# Designing a minibinder against a VapC45 PIN-like domain

The target is a VapC45 PIN-like domain-containing protein from unclassified Betaproteobacteria.

Target sequence: MPRSAARLASLTFFLDHQIGRYQVAEALRAAGAKVEVHLDYFAGNVPDVEWIPEVARRNWVLITKDQNIRRNPMERAAYEAAKLRGFVATGKDMSGEELGELLVRCLPGMVRRVAGRPGPLLFTISRGGVFAKLI

Starting binder sequence: MSEKKLRRTLVINLELEGEPVEVEVENEELIEEYARLAAANIGPDSPEYLELPGMEDFPGARQKSFRIVEEPED

Structure prediction before any mutation:
């Protein structure tokens, strides 16, 4: 049994509300990932300061499209204080289907970057599947 | 019994607005190109050194250095 399958099984990915409930989650689950979605746990208007610590407490790995985590120093500091591990998809104008396909292709790379590693960790994923480590 | 295969990752250190960023590339052709740049002693001030796919998300970034990291595959 490859260690990559065991490492994938050790992770739960959490999809931010901007990604939606269905297409990306279904694609990642079909690829074998455990996935939780924002709107199953939090109302859509819950502030970042409230849901970020809860995701971190559950040891879930964030996937988001929200560029403010990478660009806003206060949000980045909140991310670091919570010790989150996560990925920001930076491609513009991607459909849910396109984003799902991208993230499935990047899933082994995401696993390698976070499995068994403590936060804070923050990476971006470009439309082309290139990782950039910010934290 | 089985030998572990190695995976290569090109890590490019950037500076963006005074902050460090590491870009991680696993494309073998790009890795070989950077190895040839290093062998030719071509540094980050060269215009050719700056052409990375997917870097449109980091406008104005300056490449500082790079390294090639080898890791066992799982």
């Amino acid at each position: 049994m490859p260690r990559s399958a065991a490492r994938l099984a050790s992770l739960t990915f959490f999809l931010d509300h901007q990604i939606g409930r269905y297409q990306v989650a279904e694609a990642l689950r079909a690829a074998g990932a455990k996935v939780e979605v924002h709107l199953d746990y939090f109302a859509g208007n819950v502030p970042d300061v409230e849901w970020i610590p809860e995701v971190a407490r559950r040891n879930w790995v964030l996937i988001t499209k929200d560029q403010n985590i990478r660009r806003n120093p206060m949000e980045r500091a909140a991310y670091e204080a919570a010790k989150l591990r996560g990925f920001v998809a930076t491609g513009k104008d991607m459909s849910g289907e396109e984003l799902g396909e991208l993230l499935v292709r990047c899933l082994p790379g995401m696993v390698r970057r976070v499995a068994g590693r403590p936060g804070p960790l923050l990476f971006t994923i470009s439309r082309g599947g290139v990782f950039a480590k910010l934290i | 019994m089985s030998e572990k295969k190695l995976r290569r990752t090109l890590v490019i250190n950037l500076e963006l607005e005074g902050e460090p960023v590491e870009v991680e590339v696993e494309n073998e052709e790009l890795i070989e190109e950077y190895a040839r740049l290093a062998a030719a002693n071509i540094g980050p001030d060269s215009p050719e050194y700056l052409e990375l796919p997917g870097m449109e998300d980091f406008p104005g970034a300056r490449q500082k250095s790079f390294r090639i990291v080898e890791e066992p595959e799982d």

All the structures and binding outcomes here come from computation, and none has been measured.

## The binder's tail and strands

Problem: With the starting binder as the parent, what happens on changing its last residue, aspartate 74, to asparagine?

Solution: Predicted affinity decreases. The substitution removes a negative charge from the tail, but the model cannot place either binder on the target with confidence, so no contact explains the drop.

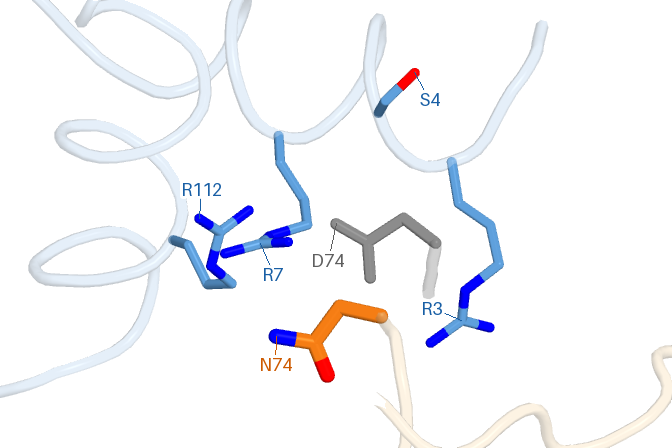
Aspartate 74 to asparagine with target Arg3, Ser4, Arg7 and Arg112, showing the old side chain in gray, the new one in orange and target residues in blue. Each close-up shows one of several predicted models, with close polar atoms joined by dashes; a bond that most other predictions lack is treated as absent in the text.

Problem: How does the binder respond to proline 20 to leucine, in its second strand, together with aspartate 74 to tyrosine?

Solution: The pair is computed to be unfavorable. Leucine frees the backbone from proline's ring and tyrosine makes the tail aromatic, yet the binding mode stays uncertain. Neither substitution can be blamed individually.

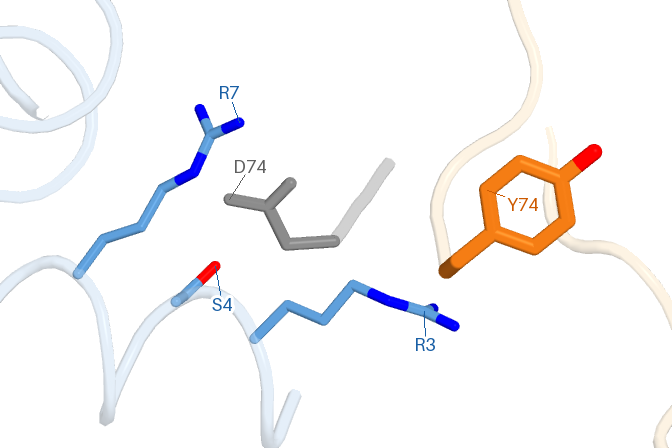
Aspartate 74 to tyrosine, with target Arg3, Ser4 and Arg7.

Problem: What does arginine 7 to asparagine do in the binder's first strand?

Solution: This design is less likely to bind, by the model. A long, positive side chain becomes short and neutral, and with no reliable pose the cause remains open.

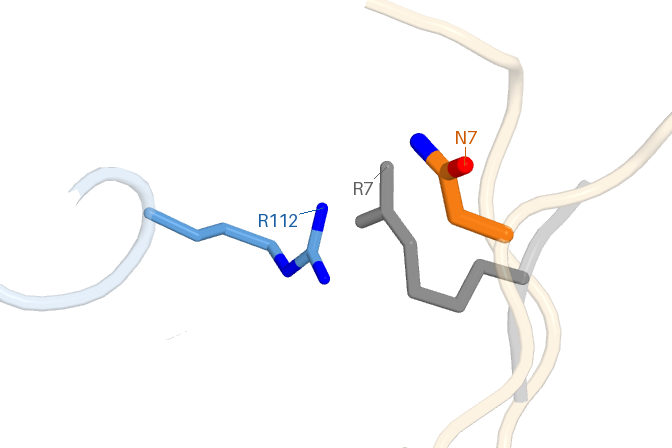
Binder arginine 7 to asparagine, with target Arg112.

Problem: Back at the tail, what about aspartate 74 to glutamine?

Solution: The predicted effect is negative, and the pose is still unresolved. Every replacement here so far has removed the acidic side chain, which hints that its charge is useful.

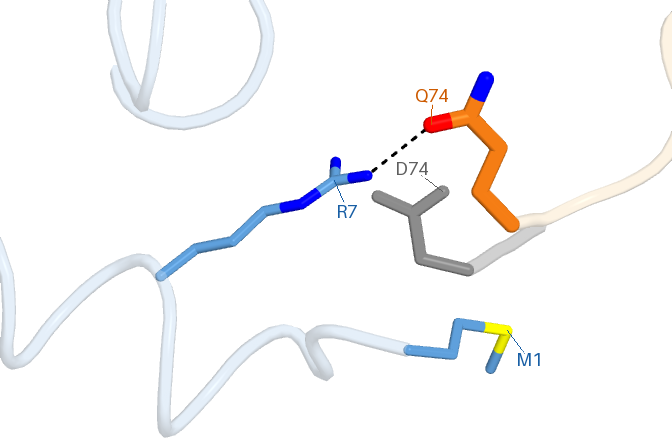
Aspartate 74 to glutamine with target Met1 and Arg7, the old binder overlaid on the new pose.

## The loops and the second strand

Problem: What follows from aspartate 57 to asparagine, in a binder loop?

Solution: Predicted affinity falls. Asparagine keeps roughly the same shape without the charge, but neither version docks convincingly enough to show why that matters.

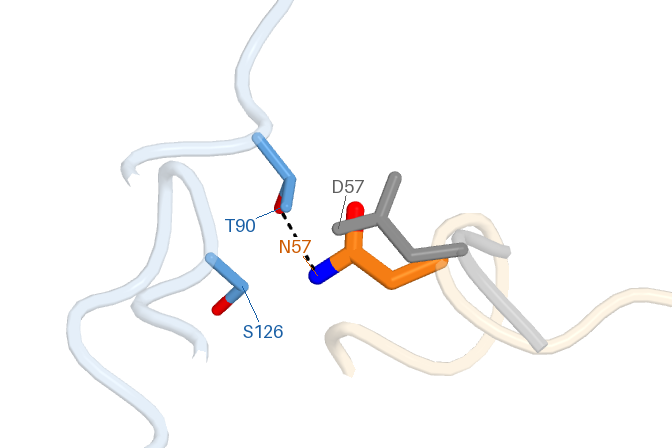
Aspartate 57 to asparagine, with target Thr90 and Ser126.

Problem: How does glutamate 26 to lysine fare, in the loop after the binder's second strand?

Solution: The charge reversal is computed to be unfavorable. There is again no trustworthy interface to interpret, and the starting binder remains the parent.

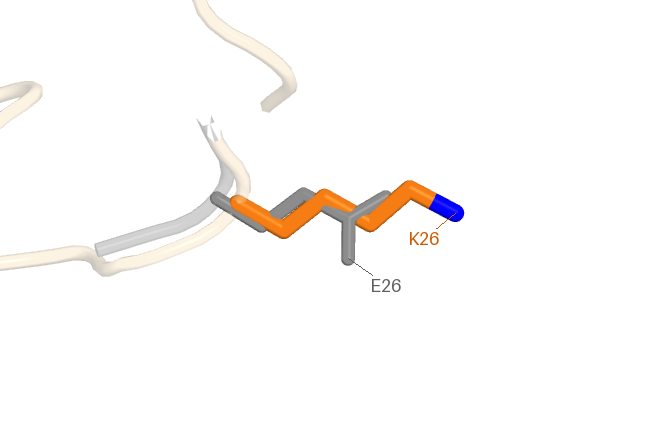
Glutamate 26 to lysine, with the old binder overlaid on the new pose and no target residue close enough to draw.

Problem: What happens when glutamate 22 to lysine, in the second strand, accompanies aspartate 57 to asparagine?

Solution: Predicted affinity increases greatly, and this design becomes the parent. A confident pose appears, with binder Lys22 hydrogen bonded backbone to backbone with target Lys133, as paired strands are. Binder Asn57 bonds through its backbone to target Arg70, and both hydrogen bonds to and rests against target Thr90.

Since Asn57 alone was unfavorable, Lys22 makes the difference in this background. Its backbone bond needs no particular side chain, however, so the contacts do not explain why lysine helps.

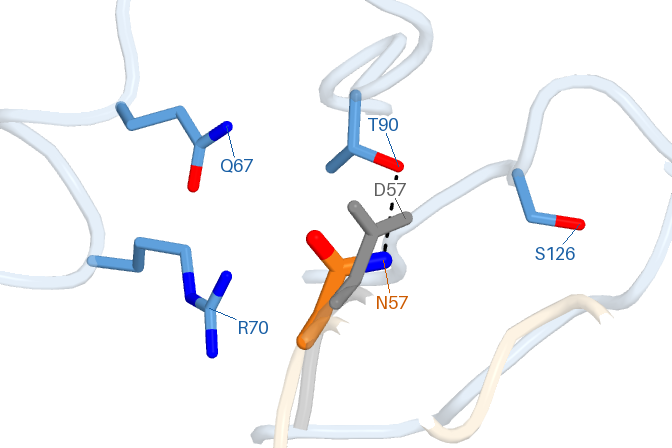
Aspartate 57 to asparagine, with target Gln67, Arg70, Thr90 and Ser126.

Problem: What comes of arginine 7 to glutamate plus glutamate 24 to lysine, one in each of these binder strands?

Solution: The predicted effect is strongly negative, and the pose becomes uncertain. In the parent, binder Arg7 lies against target Arg112 despite their like charges. Binder Glu24 forms a salt bridge with target Arg113 and a backbone bond with target Phe131. Lysine at 24 would turn that attraction into repulsion, a plausible cause, though the paired substitutions cannot establish it.

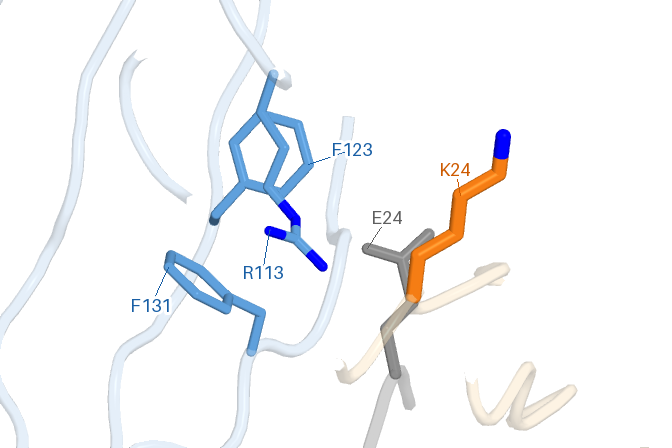
Glutamate 24 to lysine with target Arg113, Phe123 and Phe131, the variant overlaid on the parent's pose.

Problem: How does the parent take glutamate 24 to alanine with proline 53 to leucine?

Solution: It becomes far less likely to bind, by the model, and no longer docks reliably. Alanine cannot make the salt bridge to target Arg113. Binder Pro53 only grazes target Ser126, Gly128 and Val130, but its rigid ring may shape its loop, so either change could be responsible.

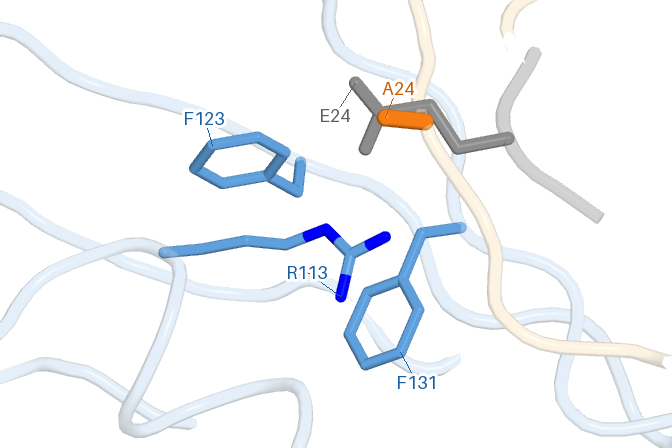
Glutamate 24 to alanine with target Arg113, Phe123 and Phe131, the variant overlaid on the parent's pose.

## The loop around position 57 and the chain ends

Problem: What is the effect of asparagine 57 to histidine alongside aspartate 74 to glutamate?

Solution: Predicted affinity decreases sharply, leaving no dependable pose. The parent's Asn57 fits against target Arg70 and Thr90, and its Asp74 forms a salt bridge with the target's Arg7. Histidine adds a ring and glutamate lengthens the acid. Either could disturb the geometry, even with the tail's charge preserved.

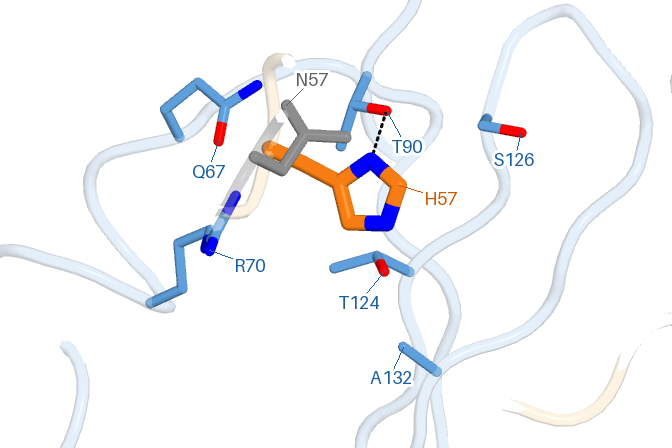
Asparagine 57 to histidine, with target residues including Gln67, Arg70, Thr90 and Thr124.

Problem: What about glycine 54 to lysine combined with aspartate 74 to asparagine?

Solution: This is computed to be highly unfavorable, and the model loses confidence in the pose. Binder Gly54 sits in light contact with target Ser126 and Val130, where a long side chain might not fit. Asn74 cannot keep the salt bridge to target Arg7, and was already unfavorable alone in the starting binder. Both may contribute.

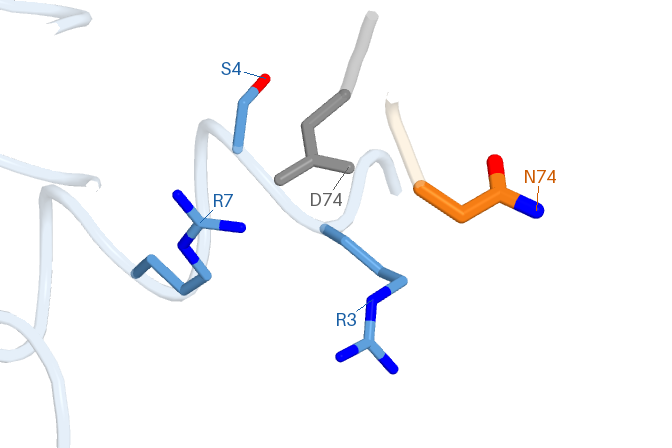
Aspartate 74 to asparagine, with target Arg3, Ser4 and Arg7.

Problem: How do arginine 7 to tryptophan and glycine 54 to asparagine affect the binder?

Solution: The predicted effect is negative. Trp7 removes the like-charge pairing and lies against target Pro108, Gly109 and Arg112, while Asn54 presses on target Val130. Binder Glu24 and Val25 gain packing, and binder Glu71 gains a salt bridge to target Arg112.

However, binder Glu26 loses its own bridge to Arg112, and binder Val21 and Phe58 come away from target Leu134. Those losses seem to outweigh the gains, so the parent stays.

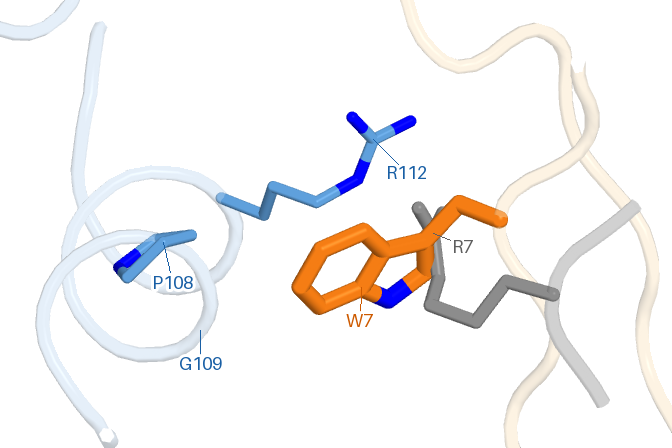
Binder arginine 7 to tryptophan, with target Pro108, Gly109 and Arg112.

## The rim of the interface and the helix

Problem: What does leucine 16 to phenylalanine do in the binder's first strand?

Solution: Predicted affinity increases, and Phe16 is carried forward. Leucine had no consistent target contact, whereas the larger ring just reaches target Arg70. Aromatic rings can interact well with arginine, but so faint a contact is only a tentative explanation.

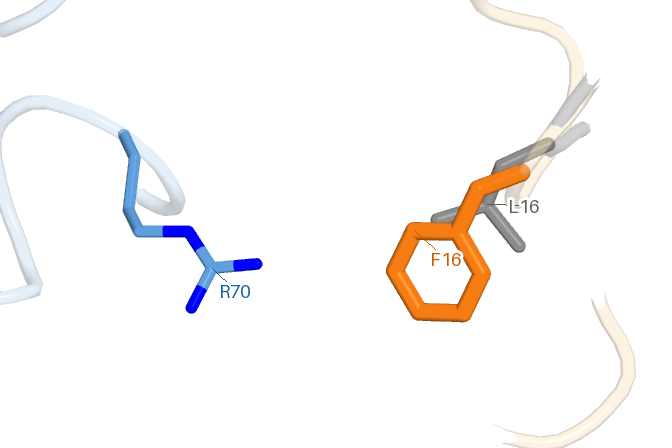
Leucine 16 to phenylalanine, with target Arg70.

Problem: What results from alanine 38 to leucine, in the binder's first helix?

Solution: The design is more likely to bind, by the model, and becomes the parent. Neither side chain makes lasting contact with the target. Leucine may improve packing within the binder, though the interface offers no evidence for that.

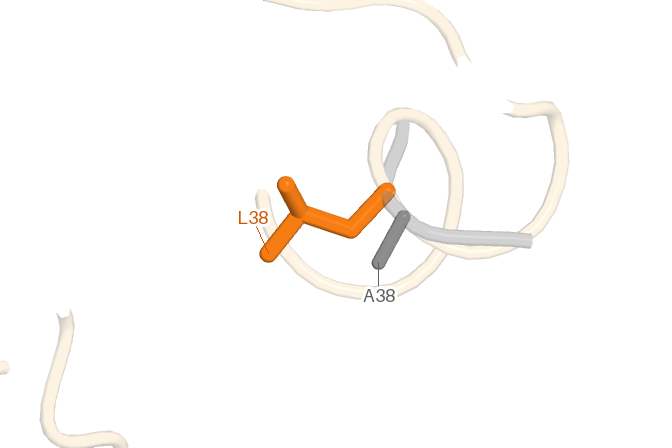
Alanine 38 to leucine, with no target residue close enough to draw.

Problem: What happens with leucine 37 to valine in that helix, plus asparagine 57 to aspartate?

Solution: The predicted effect is positive, and both substitutions are kept. Position 37 stays out of steady contact. Asp57, the starting residue, retains asparagine's backbone bond to target Arg70 and its hydrogen bond and packing with target Thr90. A negative charge near Arg70 could help, consistent with the earlier single substitution at 57, but valine's share is unknown.

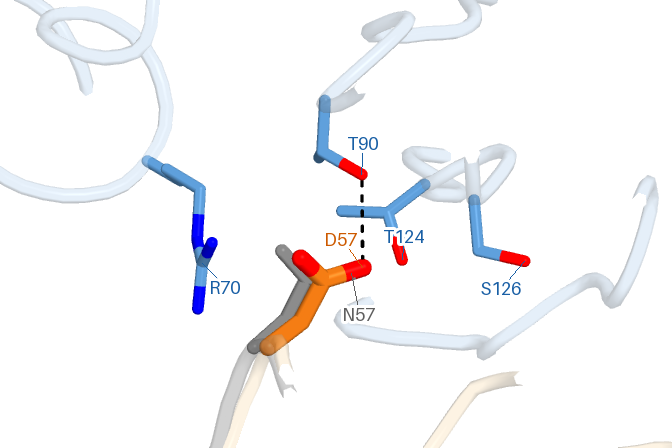
Asparagine 57 to aspartate, with target Arg70, Thr90, Thr124 and Ser126.

## The Thr90 site and the paired strands

Problem: How does aspartate 57 to phenylalanine change the binder's prospects?

Solution: Predicted affinity drops steeply. The ring packs against target Gln67, Thr90 and Thr124, but the hydrogen bonds to Arg70 and Thr90 disappear. Binder Phe16 settles onto Arg70, and binder Glu17 and Glu19 form salt bridges with target Arg70 and Arg76, respectively, without making up the loss. The site appears to prefer a small polar residue.

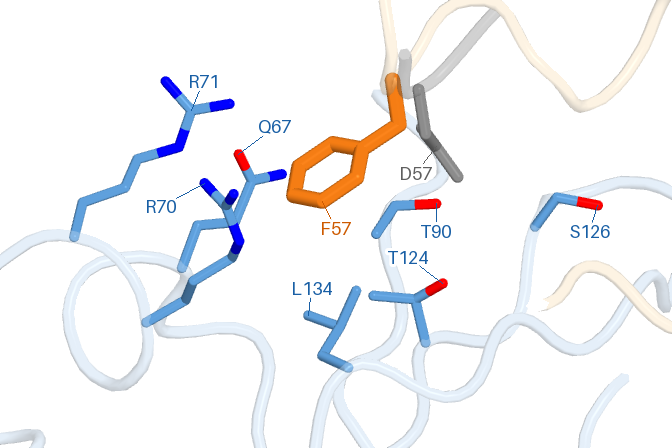
Aspartate 57 to phenylalanine, with target residues including Gln67, Arg70, Thr90 and Thr124.

Problem: What do lysine 22 to arginine and valine 25 to threonine do in the binder's second strand?

Solution: Together they are computed to be unfavorable. The pose shifts, and Arg22 merely brushes target Phe131, Ala132 and Lys133, losing the backbone bond to Lys133. Thr25 packs on target Val130, which valine only skimmed, and bonds to the backbone of target Gly129. Binder Val23 and Asn27 also gain contacts, but binder Val21 and Phe58 leave target Leu134. Both designs that lose this Leu134 packing fare worse, suggesting that it matters.

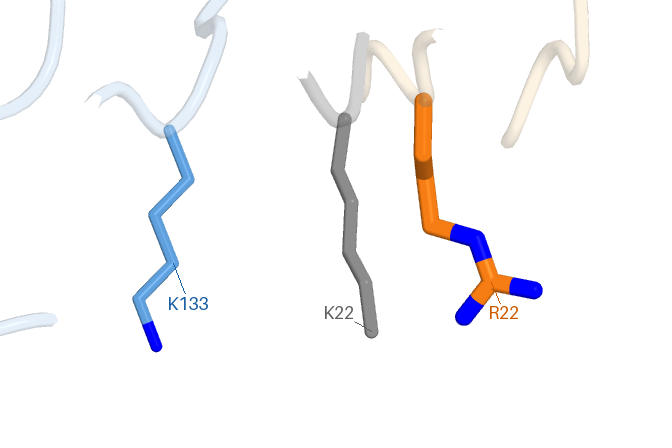
Lysine 22 to arginine, with target Lys133.

Problem: What is the effect of glutamate 24 to glutamine in the same strand?

Solution: Predicted affinity is essentially unchanged, and the parent keeps Glu24. Glutamine replaces the salt bridge to target Arg113 with a hydrogen bond, preserves the backbone bond to target Phe131 and adds packing against that residue. A negative charge is apparently dispensable if a polar partner for Arg113 remains.

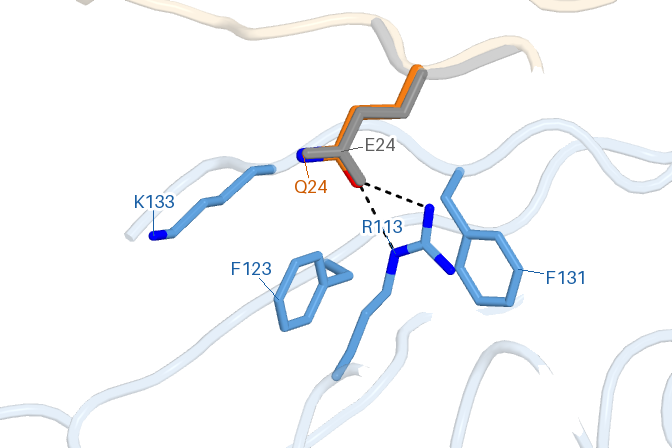
Glutamate 24 to glutamine, with target Arg113, Phe123, Phe131 and Lys133.

Problem: And what about glutamate 24 to lysine on its own?

Solution: The binder is much less likely to bind, by the model. The backbone bond to target Phe131 survives and binder Asp74 gains packing on target Arg112, but the link to target Arg113 is gone. Unlike glutamate or glutamine, charged lysine cannot accept a hydrogen bond from arginine, and it probably repels it. This could also account for the earlier double substitution containing Lys24.

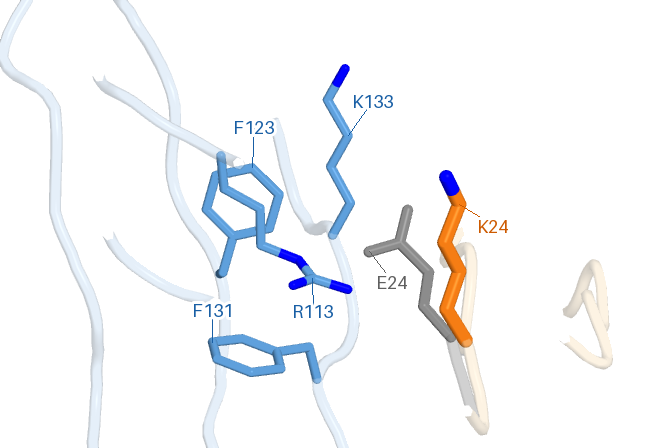
Glutamate 24 to lysine, with target Arg113, Phe123, Phe131 and Lys133.

## What the target wants

The best design carries leucine 16 to phenylalanine, glutamate 22 to lysine, leucine 37 to valine and alanine 38 to leucine, with position 57 back to aspartate. It has a confidently modelled interface and is predicted to bind far better than the start.

Final binder sequence: MSEKKLRRTLVINLEFEGEPVKVEVENEELIEEYARVLAANIGPDSPEYLELPGMEDFPGARQKSFRIVEEPED

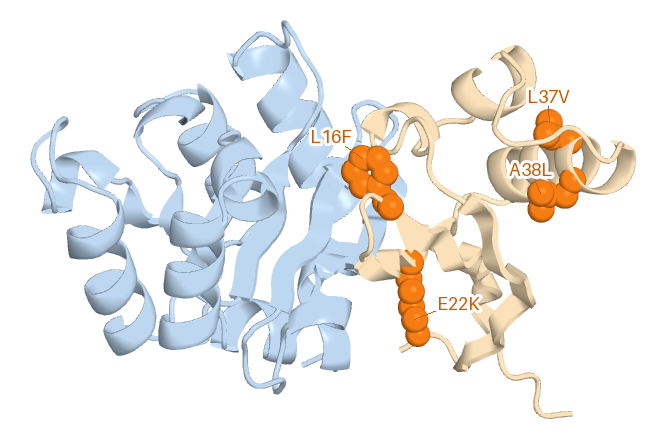
The final complex, with the target in pale blue, the binder in pale orange and side chains that differ from the start as orange spheres.

The predictions favor a binder strand paired with the target's, joining binder positions 22 and 24 to target Lys133 and Phe131 through the backbone. Lysine is preferred to glutamate at 22, for reasons the contacts leave unclear. Position 24 calls for glutamate or glutamine to engage target Arg113. Hydrophobic binder residues cover the neighboring surface, Val21 on target Leu134 and Phe58 on both Ala132 and Leu134.

Around this strand, the predictions favor acidic and small polar side chains. Binder Glu26 forms salt bridges with target Arg112 and Arg113, Asp74 pairs with target Arg3 in the final pose, and Asp57 hydrogen bonds at target Arg70 and Thr90. Charge is not the whole story, since binder Arg7 stays against target Arg112 and no design replacing it improves. Phe16 at the rim and Leu38 in the helix also help in the model, with little or no direct contact.

By these predictions, avoid lysine at 24 or 26, a bulky ring at 57, neutralizing Asp74, and changes that gain new contacts at the cost of the strand pairing or the packing on target Leu134.